# Shaping a minibinder against an Acinetobacter SseB domain

The starting design is a 79-residue minibinder built from β-strands, set against an SseB N-terminal domain-containing protein from Acinetobacter.

Target sequence: MSNPHLDALFQQAAENPENTPEFLKQLLLSDIYCLGLAQANGRIQFRMLQTEHGEQAIPFFLSSETIRADLGAGEPYMSMPARKLLEMTQGAILVLNPTSSYSKEFSADEIEFLLQAEFA

Starting binder: SEYYVLEFGLTDDGYLLLKLKKGDKVLYQIFKFKGKEANRIYRLYKYEFDDKENRYKPVYETVIKIKNGEKKIIRRRLN

Predicted complex (target, then binder):
Amino acid sequence: MSNPHLDALFQQAAENPENTPEFLKQLLLSDIYCLGLAQANGRIQFRMLQTEHGEQAIPFFLSSETIRADLGAGEPYMSMPARKLLEMTQGAILVLNPTSSYSKEFSADEIEFLLQAEFA
Amino acid sequence: SEYYVLEFGLTDDGYLLLKLKKGDKVLYQIFKFKGKEANRIYRLYKYEFDDKENRYKPVYETVIKIKNGEKKIIRRRLN
Repeated sequence: MSNPHLDALFQQAAENPENTPEFLKQLLLSDIYCLGLAQANGRIQFRMLQTEHGEQAIPFFLSSETIRADLGAGEPYMSMPARKLLEMTQGAILVLNPTSSYSKEFSADEIEFLLQAEFA
Repeated sequence: SEYYVLEFGLTDDGYLLLKLKKGDKVLYQIFKFKGKEANRIYRLYKYEFDDKENRYKPVYETVIKIKNGEKKIIRRRLN
């Protein structure tokens, strides 16, 4: 289920960059939602999106309600710790909340930074 | 080694600038968010195997467009 506090922190960070560290700290402590299915061998098949520039990226969402509302009630999704998603996707591009008014594209460098960052 | 956030501020164009410490080095990282005014287009494809062409083909397209703060999600079947 979604974390309403995390949604609010994301909006606050998107509106005022000074709120970004608190959002990132809480994100790394949270579960998130991604599109796709877990396979029997323990691997995850992510459904990808294409950015405006033709790049492949992995979408994820702070809430399953957003997936159901914007992509349809039948869209397969799964939850996982955000840190696990970052670990699995080093070298890729992630897009947080691509169907929402606020979104964040995470570059490979930003993913690497987040995995090593220490927040007080 | 891990990064420690020493302080933060804004760039001249309004992005978050983090001042970081990693070991003995001081580093800077910029984080950019896309707000409601930022135009965006994302395309999400669903694929199905085509026996005649013996390959996966896109059969459904979802276009996510945000323009001037307005969200539009367009779904169409492809052939």

The binder's first three strands lie against target helices, with binder Phe31 and Phe33 each touching several nonpolar side chains. Its fourth strand makes backbone hydrogen bonds with target Gln50 and Glu52, and its last strand reaches target Asp70 and Thr99.

All structures and outcomes here come from prediction, and no binding has been measured. Each mutant is made from the best design so far, called the template. Residues belong to the binder unless marked as the target's.

## 1. Tyr4Arg + Leu10Trp + Leu20Trp + Ile66Leu

Tyr4 hydrogen-bonds to target Glu118, Leu10 rests on target Pro17, Leu20 lies against target Phe113, and Ile66 grazes a target loop. These substitutions are expected to lower affinity sharply. No reliable bound structure emerges. Two bulky tryptophans may crowd the helices, but no single change can be blamed.

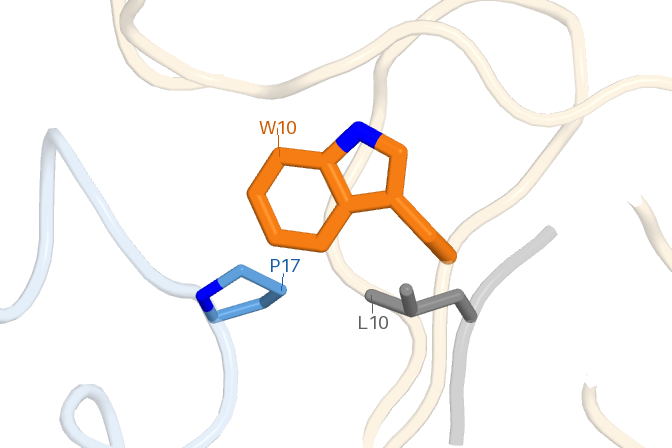
Leu10Trp beside target Pro17, with the old side chain gray, the new one orange and target residues blue. Only one of the repeated predictions is pictured each time, with dashes for its possible hydrogen bonds; a bond that most other predictions lack is treated as absent in the text.

## 2. Lys34Leu + Lys36Leu + Lys71Glu + Arg75Lys

Lys34 and Lys71 form salt bridges with target Glu105 and Asp70, respectively. Lys36 skims target Tyr102, and Arg75 bonds to the backbone of target Asp70. In predicted binding, this mutant is neither a gain nor a loss, so the template stays. Both bridges go, but the leucines settle against target Glu105 and Tyr102, Glu71 bonds to target Ser101, and Lys75 keeps the backbone bond. The new contacts may offset the losses.

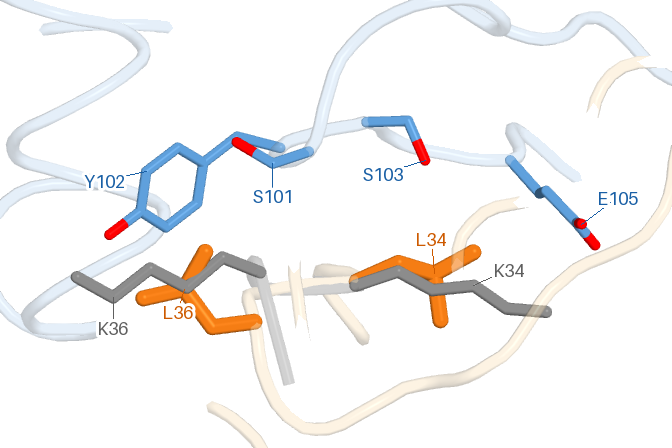
Lys34Leu + Lys36Leu near target Ser101, Tyr102, Ser103 and Glu105.

## 3. Leu44Met + Lys46Trp + Arg75Tyr

Leu44 nestles among target Leu35, Arg47, Leu49 and Leu71. Lys46 sits near the like-charged target Arg47, and Arg75 bonds to the backbone of target Asp70. Predicted affinity turns out lower. The mutant's placement is too uncertain to reveal why.

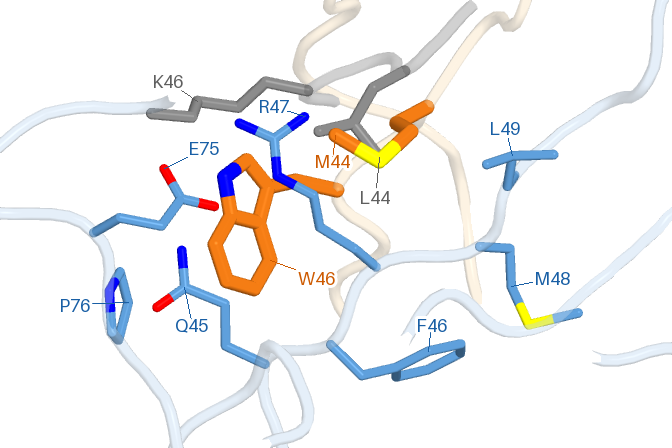
Leu44Met + Lys46Trp near target Arg47, Leu49 and Glu75.

## 4. Tyr4Phe + Phe31Ile + Tyr45Lys

Tyr4 bonds to target Glu118, Phe31 contacts target Leu24, Glu110, Phe113 and Leu114, and Tyr45 brushes the target around Met48. The combination makes modelled binding weaker, with no dependable pose. Isoleucine may underfill the space between the helices, though the lost Tyr4 hydroxyl could also matter.

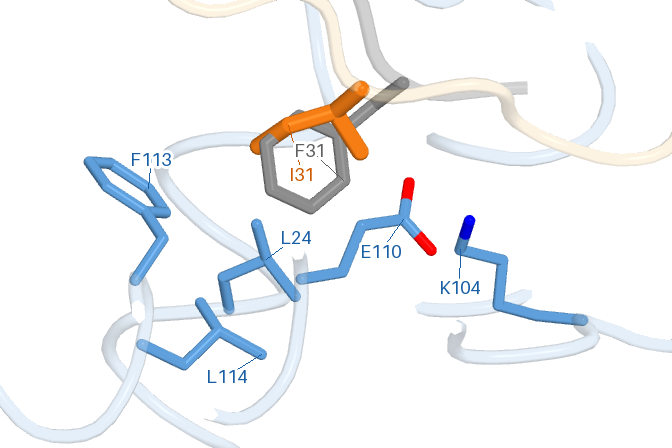
Phe31Ile among target Leu24, Glu110, Phe113 and Leu114.

## 5. Leu18Met + Leu27Glu + Lys34Asn + Ile41Glu

Leu18 touches target Phe113, while Leu27 has no lasting partner. Lys34 pairs with target Glu105, and Ile41 shares a backbone bond with target Glu52. For this mutant, predicted affinity improves, and it becomes the template. Asn34 trades the salt bridge for a side-chain hydrogen bond to target Ser103. Met18 and Glu41 keep the earlier contacts, and Glu27 makes none. A short amide plausibly suits the serine-rich loop, but the gain belongs to the whole set.

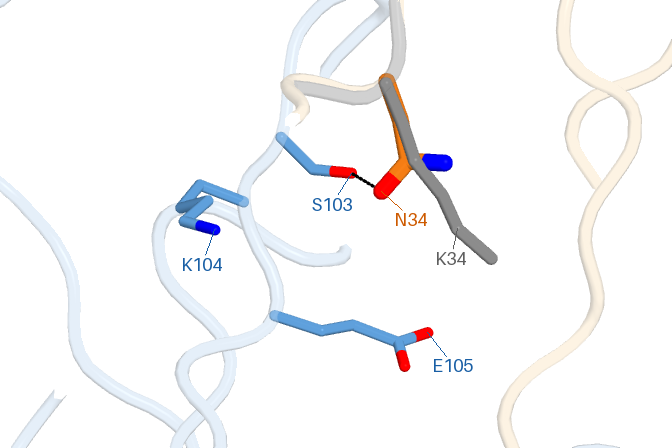
Lys34Asn beside target Ser103, Lys104 and Glu105.

## 6. Phe33Ser + Lys36Ile + Tyr45Asn + Gly69Thr

Phe33 fills a pocket lined by target Phe10, Ala13, Ala14, Thr20, Phe23 and Lys104. Lys36 leans on target Tyr102, Tyr45 is peripheral, and Gly69 bonds through its backbone to target Ser101. The set is expected to lower affinity greatly. The binder has no convincing placement. Emptying the pocket is one likely cause, since serine offers almost no nonpolar surface.

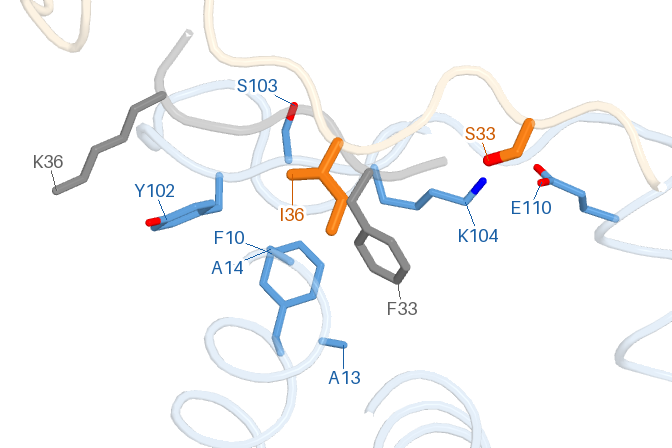
Phe33Ser + Lys36Ile laid onto the template's pose, near target Phe10, Ala13, Ala14 and Tyr102.

## 7. Leu20Met + Ile30Thr + Lys71Gln

Leu20 lies against target Phe113, Ile30 just reaches target Glu110, and Lys71 engages target Asp70 and the backbone of target Thr99. In predicted binding, this mutant improves on the template and replaces it. Met20 and Thr30 keep the same neighbors, while Gln71 hydrogen-bonds to both partners without a charge. Flexible methionine may fit the aromatic ring better, although such similar contacts leave the cause open.

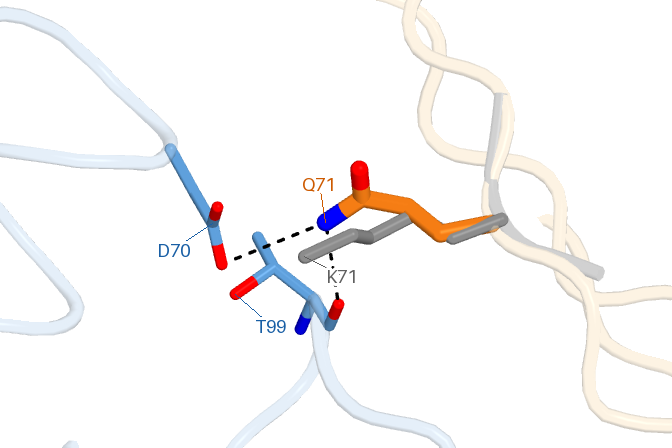
Lys71Gln with target Asp70 and Thr99.

## 8. Phe8Val

Phe8 rests on target Pro21. Computed affinity turns out essentially unchanged, and the template is kept. Valine still reaches that proline, so a small nonpolar group appears sufficient here.

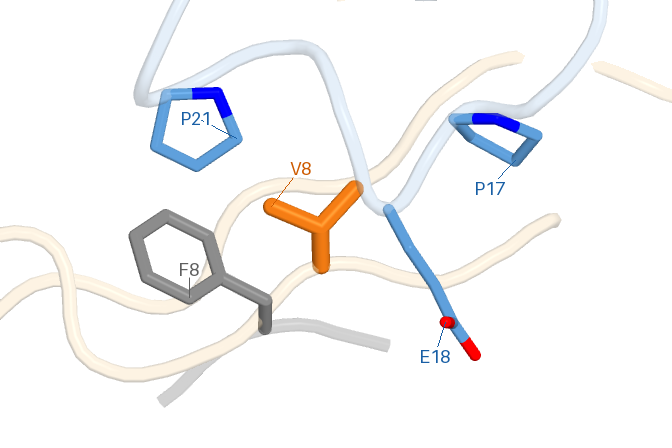
Phe8Val near target Pro17, Glu18 and Pro21.

## 9. Ser1Ala + Gln29Asn + Ile64Tyr

Ser1 hydrogen-bonds to target Gln116 and Glu118, Gln29 touches target Phe113, and Ile64 meets target Thr99. The trio makes predicted binding much weaker. With no trustworthy pose, a lost hydroxyl, a shortened amide and a bulky new ring all remain suspects.

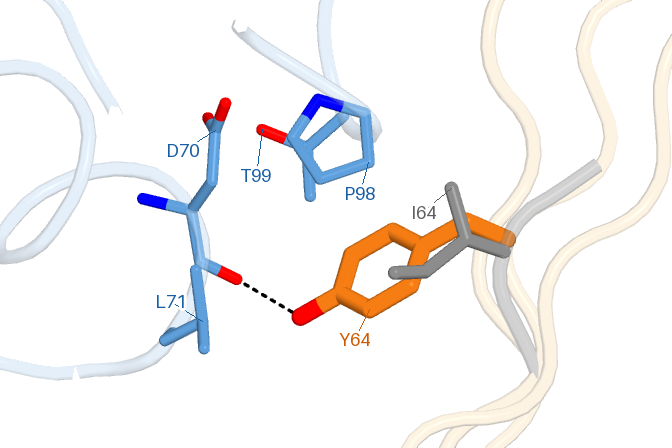
Ile64Tyr near target Asp70, Leu71, Pro98 and Thr99.

## 10. Ile73Val

Ile73 sits against target Asp70. For this mutant, modelled affinity declines. Valine, one carbon smaller, scarcely reaches the aspartate, suggesting that close packing matters even against a charged residue.

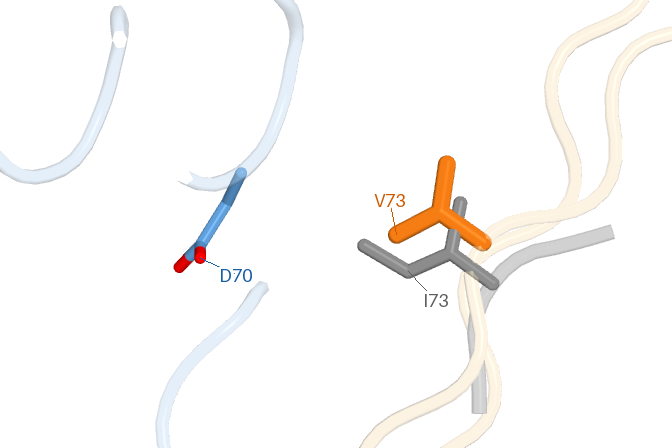
Ile73Val beside target Asp70.

## 11. Phe33Tyr + Leu44Ile + Ile73Phe

Phe33 occupies its helical pocket, Leu44 contacts target Leu35, Leu49 and Leu71, and Ile73 meets target Asp70. These substitutions are expected to lower affinity. Tyr33 bonds to target Thr20 but loses target Phe23, and Ile44 keeps its partners. Phe73 adds target Thr99, while Gln71 loses its bond to target Asp70. The pocket may resist a hydroxyl, or the larger ring at 73 may disturb its neighbor.

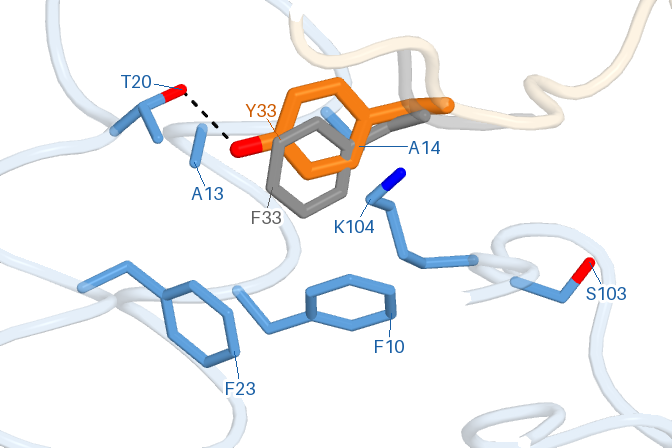
Phe33Tyr among target Phe10, Ala13, Ala14, Thr20 and Phe23.

## 12. Leu44Ile

Leu44, on the fourth strand, touches target Leu35, Leu49 and Leu71. In predicted binding, this substitution alone is neither a gain nor a loss, and the template stays. Isoleucine exchanges target Leu35 for target Arg47 and keeps the other two. This tolerance points to positions 33 or 73 in the previous mutant's decline.

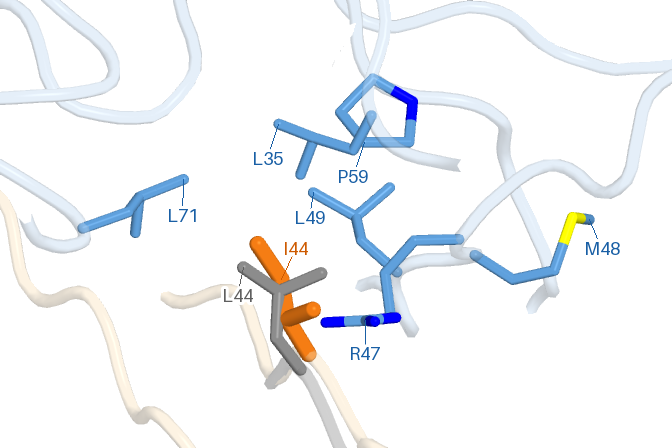
Leu44Ile among target Leu35, Arg47, Leu49 and Leu71.

## 13. Leu16Ala

Leu16, on the second strand, contacts target Pro17, Thr20 and Pro21. Predicted affinity turns out higher, making this mutant the template. Alanine keeps only target Thr20, and the binder's N-terminus lets go of target Gln116, but Leu6 now reaches target Phe113, Ala117 and Phe119. Removing bulk probably lets the sheet settle into a better nonpolar fit.

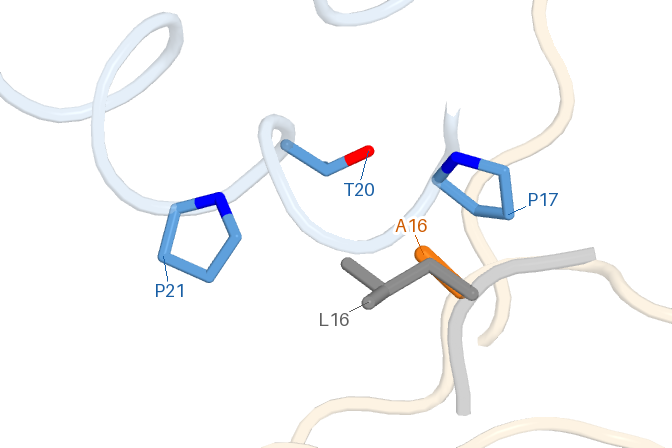
Leu16Ala facing target Pro17, Thr20 and Pro21.

## 14. Arg40Tyr

Arg40 hydrogen-bonds to target Ser103 and to the backbones of target Ser100 and Ser101. The substitution makes modelled binding far weaker. Tyrosine keeps two of those partners but loses target Ser101, which also slips away from Lys36. Arginine's branched tip can donate several hydrogen bonds at once, likely organizing this loop as one hydroxyl cannot.

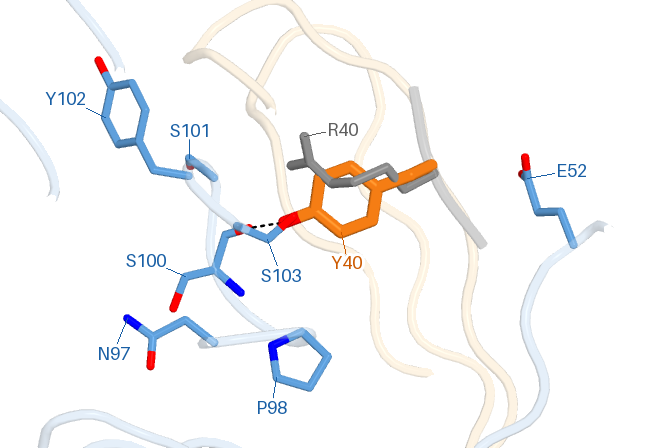
Arg40Tyr beside target Ser100, Ser101 and Ser103.

## 15. Thr30Arg + Phe33Asn + Tyr42Phe

Thr30 grazes target Glu110, and Phe33 fills its pocket. Tyr42 lies on target Leu49, Thr51, Val95 and Pro98 and bonds to target Glu105. For this mutant, predicted affinity declines steeply. Arg30 gains nothing, Asn33 hardly meets the pocket walls, Phe42 loses the glutamate, and Leu6 loses its packing. The vacant pocket and missing hydroxyl could both contribute.

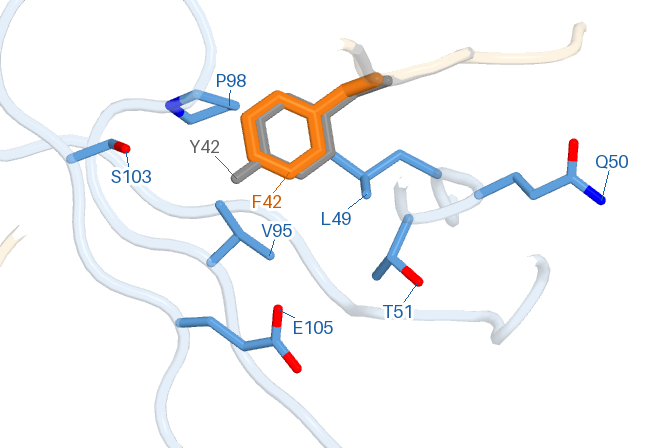
Tyr42Phe among target Leu49, Thr51, Val95, Pro98 and Glu105.

## 16. Tyr3Asp

Tyr3, in the N-terminal loop, now only brushes target Glu118. The substitution is expected to raise affinity and is carried forward. Aspartate makes no steady contact, but Tyr4 and Lys22 gain bonds to the backbones of target Glu118 and Gln116, respectively. The benefit seems indirect, perhaps from freeing these neighbors to shift.

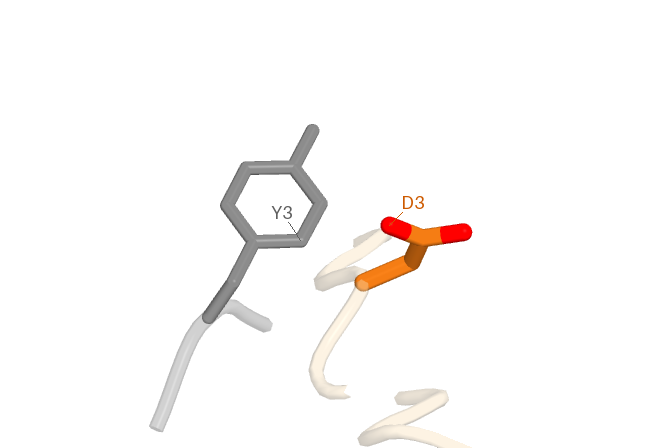
Tyr3Asp with the old binder laid onto the new pose, and no target residue close enough to draw.

## 17. Tyr4Trp + Met20Asn + Ile66His

Tyr4 bonds to the backbone of target Glu118, Met20 spans target Phe113, Gln116 and Ala117, and Ile66 touches target Thr99. In predicted binding, this mutant is a long step backward. No credible complex forms. Asparagine may be too short and polar for position 20, though the other changes also alter contacting residues.

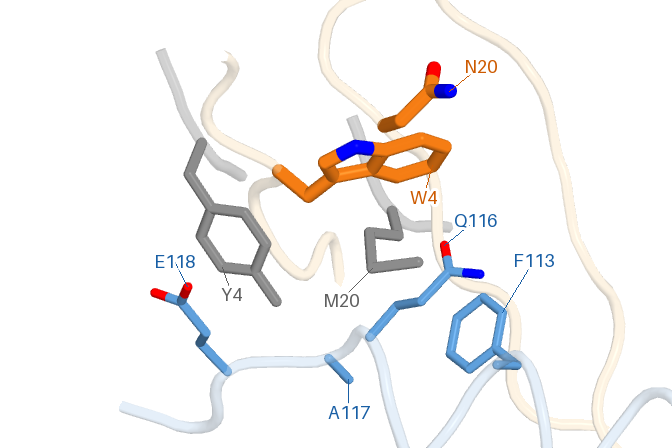
Tyr4Trp + Met20Asn laid onto the template's pose, near target Phe113, Gln116, Ala117 and Glu118.

## 18. Leu10Tyr + Met20Gln + Lys46Trp

Leu10 rests on target Pro17, Met20 covers the target helix around Phe113, and Lys46 skims target Arg47. Computed affinity turns out about the same, so the template stands. Tyr10 keeps the proline, and Trp46 lies against target Arg47 and Glu75. Gln20 still packs against target Phe113 and bonds to its backbone, suggesting that methionine-like length matters more here than strict hydrophobicity.

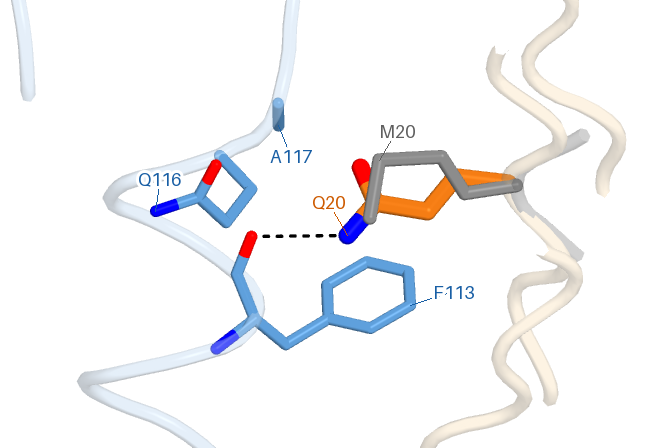
Met20Gln beside target Phe113, Gln116 and Ala117.

## 19. Leu6Pro + Phe8Glu + Gln29Arg

Leu6 contacts target Phe113 and Phe119, Phe8 covers target Pro17, Glu18 and Pro21, and Gln29 meets target Asp109, Glu110 and Phe113. The combination makes predicted binding much weaker. Each new residue keeps just one partner, and Arg29 forms no salt bridge with the nearby acids. Proline may distort the first strand, and Glu8 may be repelled by target Glu18.

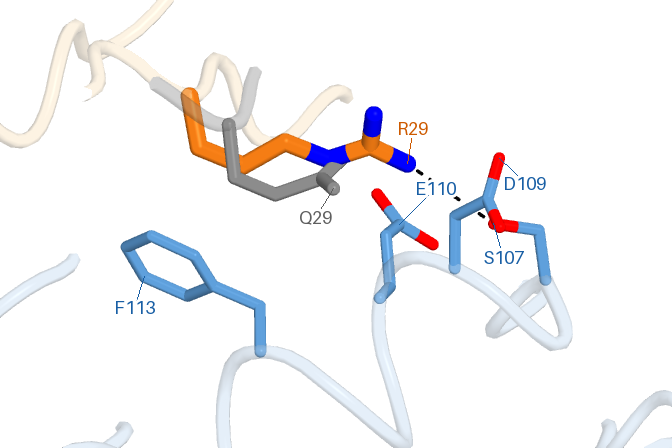
Gln29Arg near target Asp109, Glu110 and Phe113.

## What this target wants

The best design is mutant 16, carrying Tyr3Asp + Leu16Ala + Leu18Met + Leu20Met + Leu27Glu + Ile30Thr + Lys34Asn + Ile41Glu + Lys71Gln. It is predicted to bind far better than the start, with a confidently modelled interface.

Final binder: SEDYVLEFGLTDDGYALMKMKKGDKVEYQTFKFNGKEANREYRLYKYEFDDKENRYKPVYETVIKIKNGEQKIIRRRLN

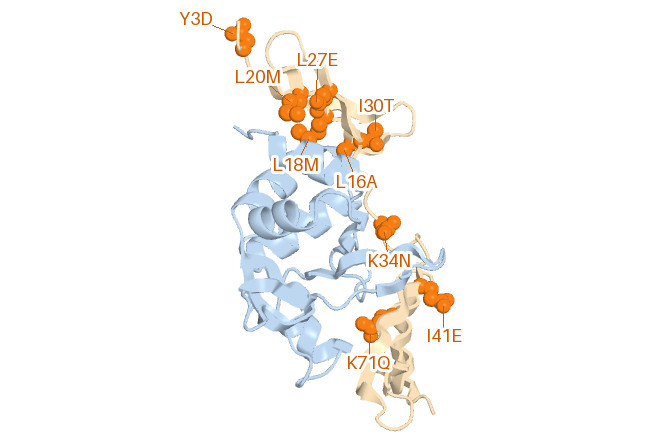
The final complex, with the target pale blue, the binder pale orange and side chains that differ from the start as orange spheres.

On the target's helices, the predictions favor phenylalanines at binder positions 31 and 33, with Leu6, Met18 and a long, flexible residue at 20 around target Phe113. Much of this evidence comes from combined substitutions. Single substitutions support small alanine at 16 and aspartate at 3, so more bulk is not always better.

Along the target's strands and loops, the predictions favor Arg40 to hold the serine loop, Tyr42 to combine packing with a bond to target Glu105, leucine or isoleucine at 44, and isoleucine at 73. Neutral amides at 34 and 71 serve in place of the original salt bridges.

They argue against replacing Arg40 with tyrosine or trimming Ile73 and, less directly, against polar groups in the Phe33 pocket or proline in the first strand.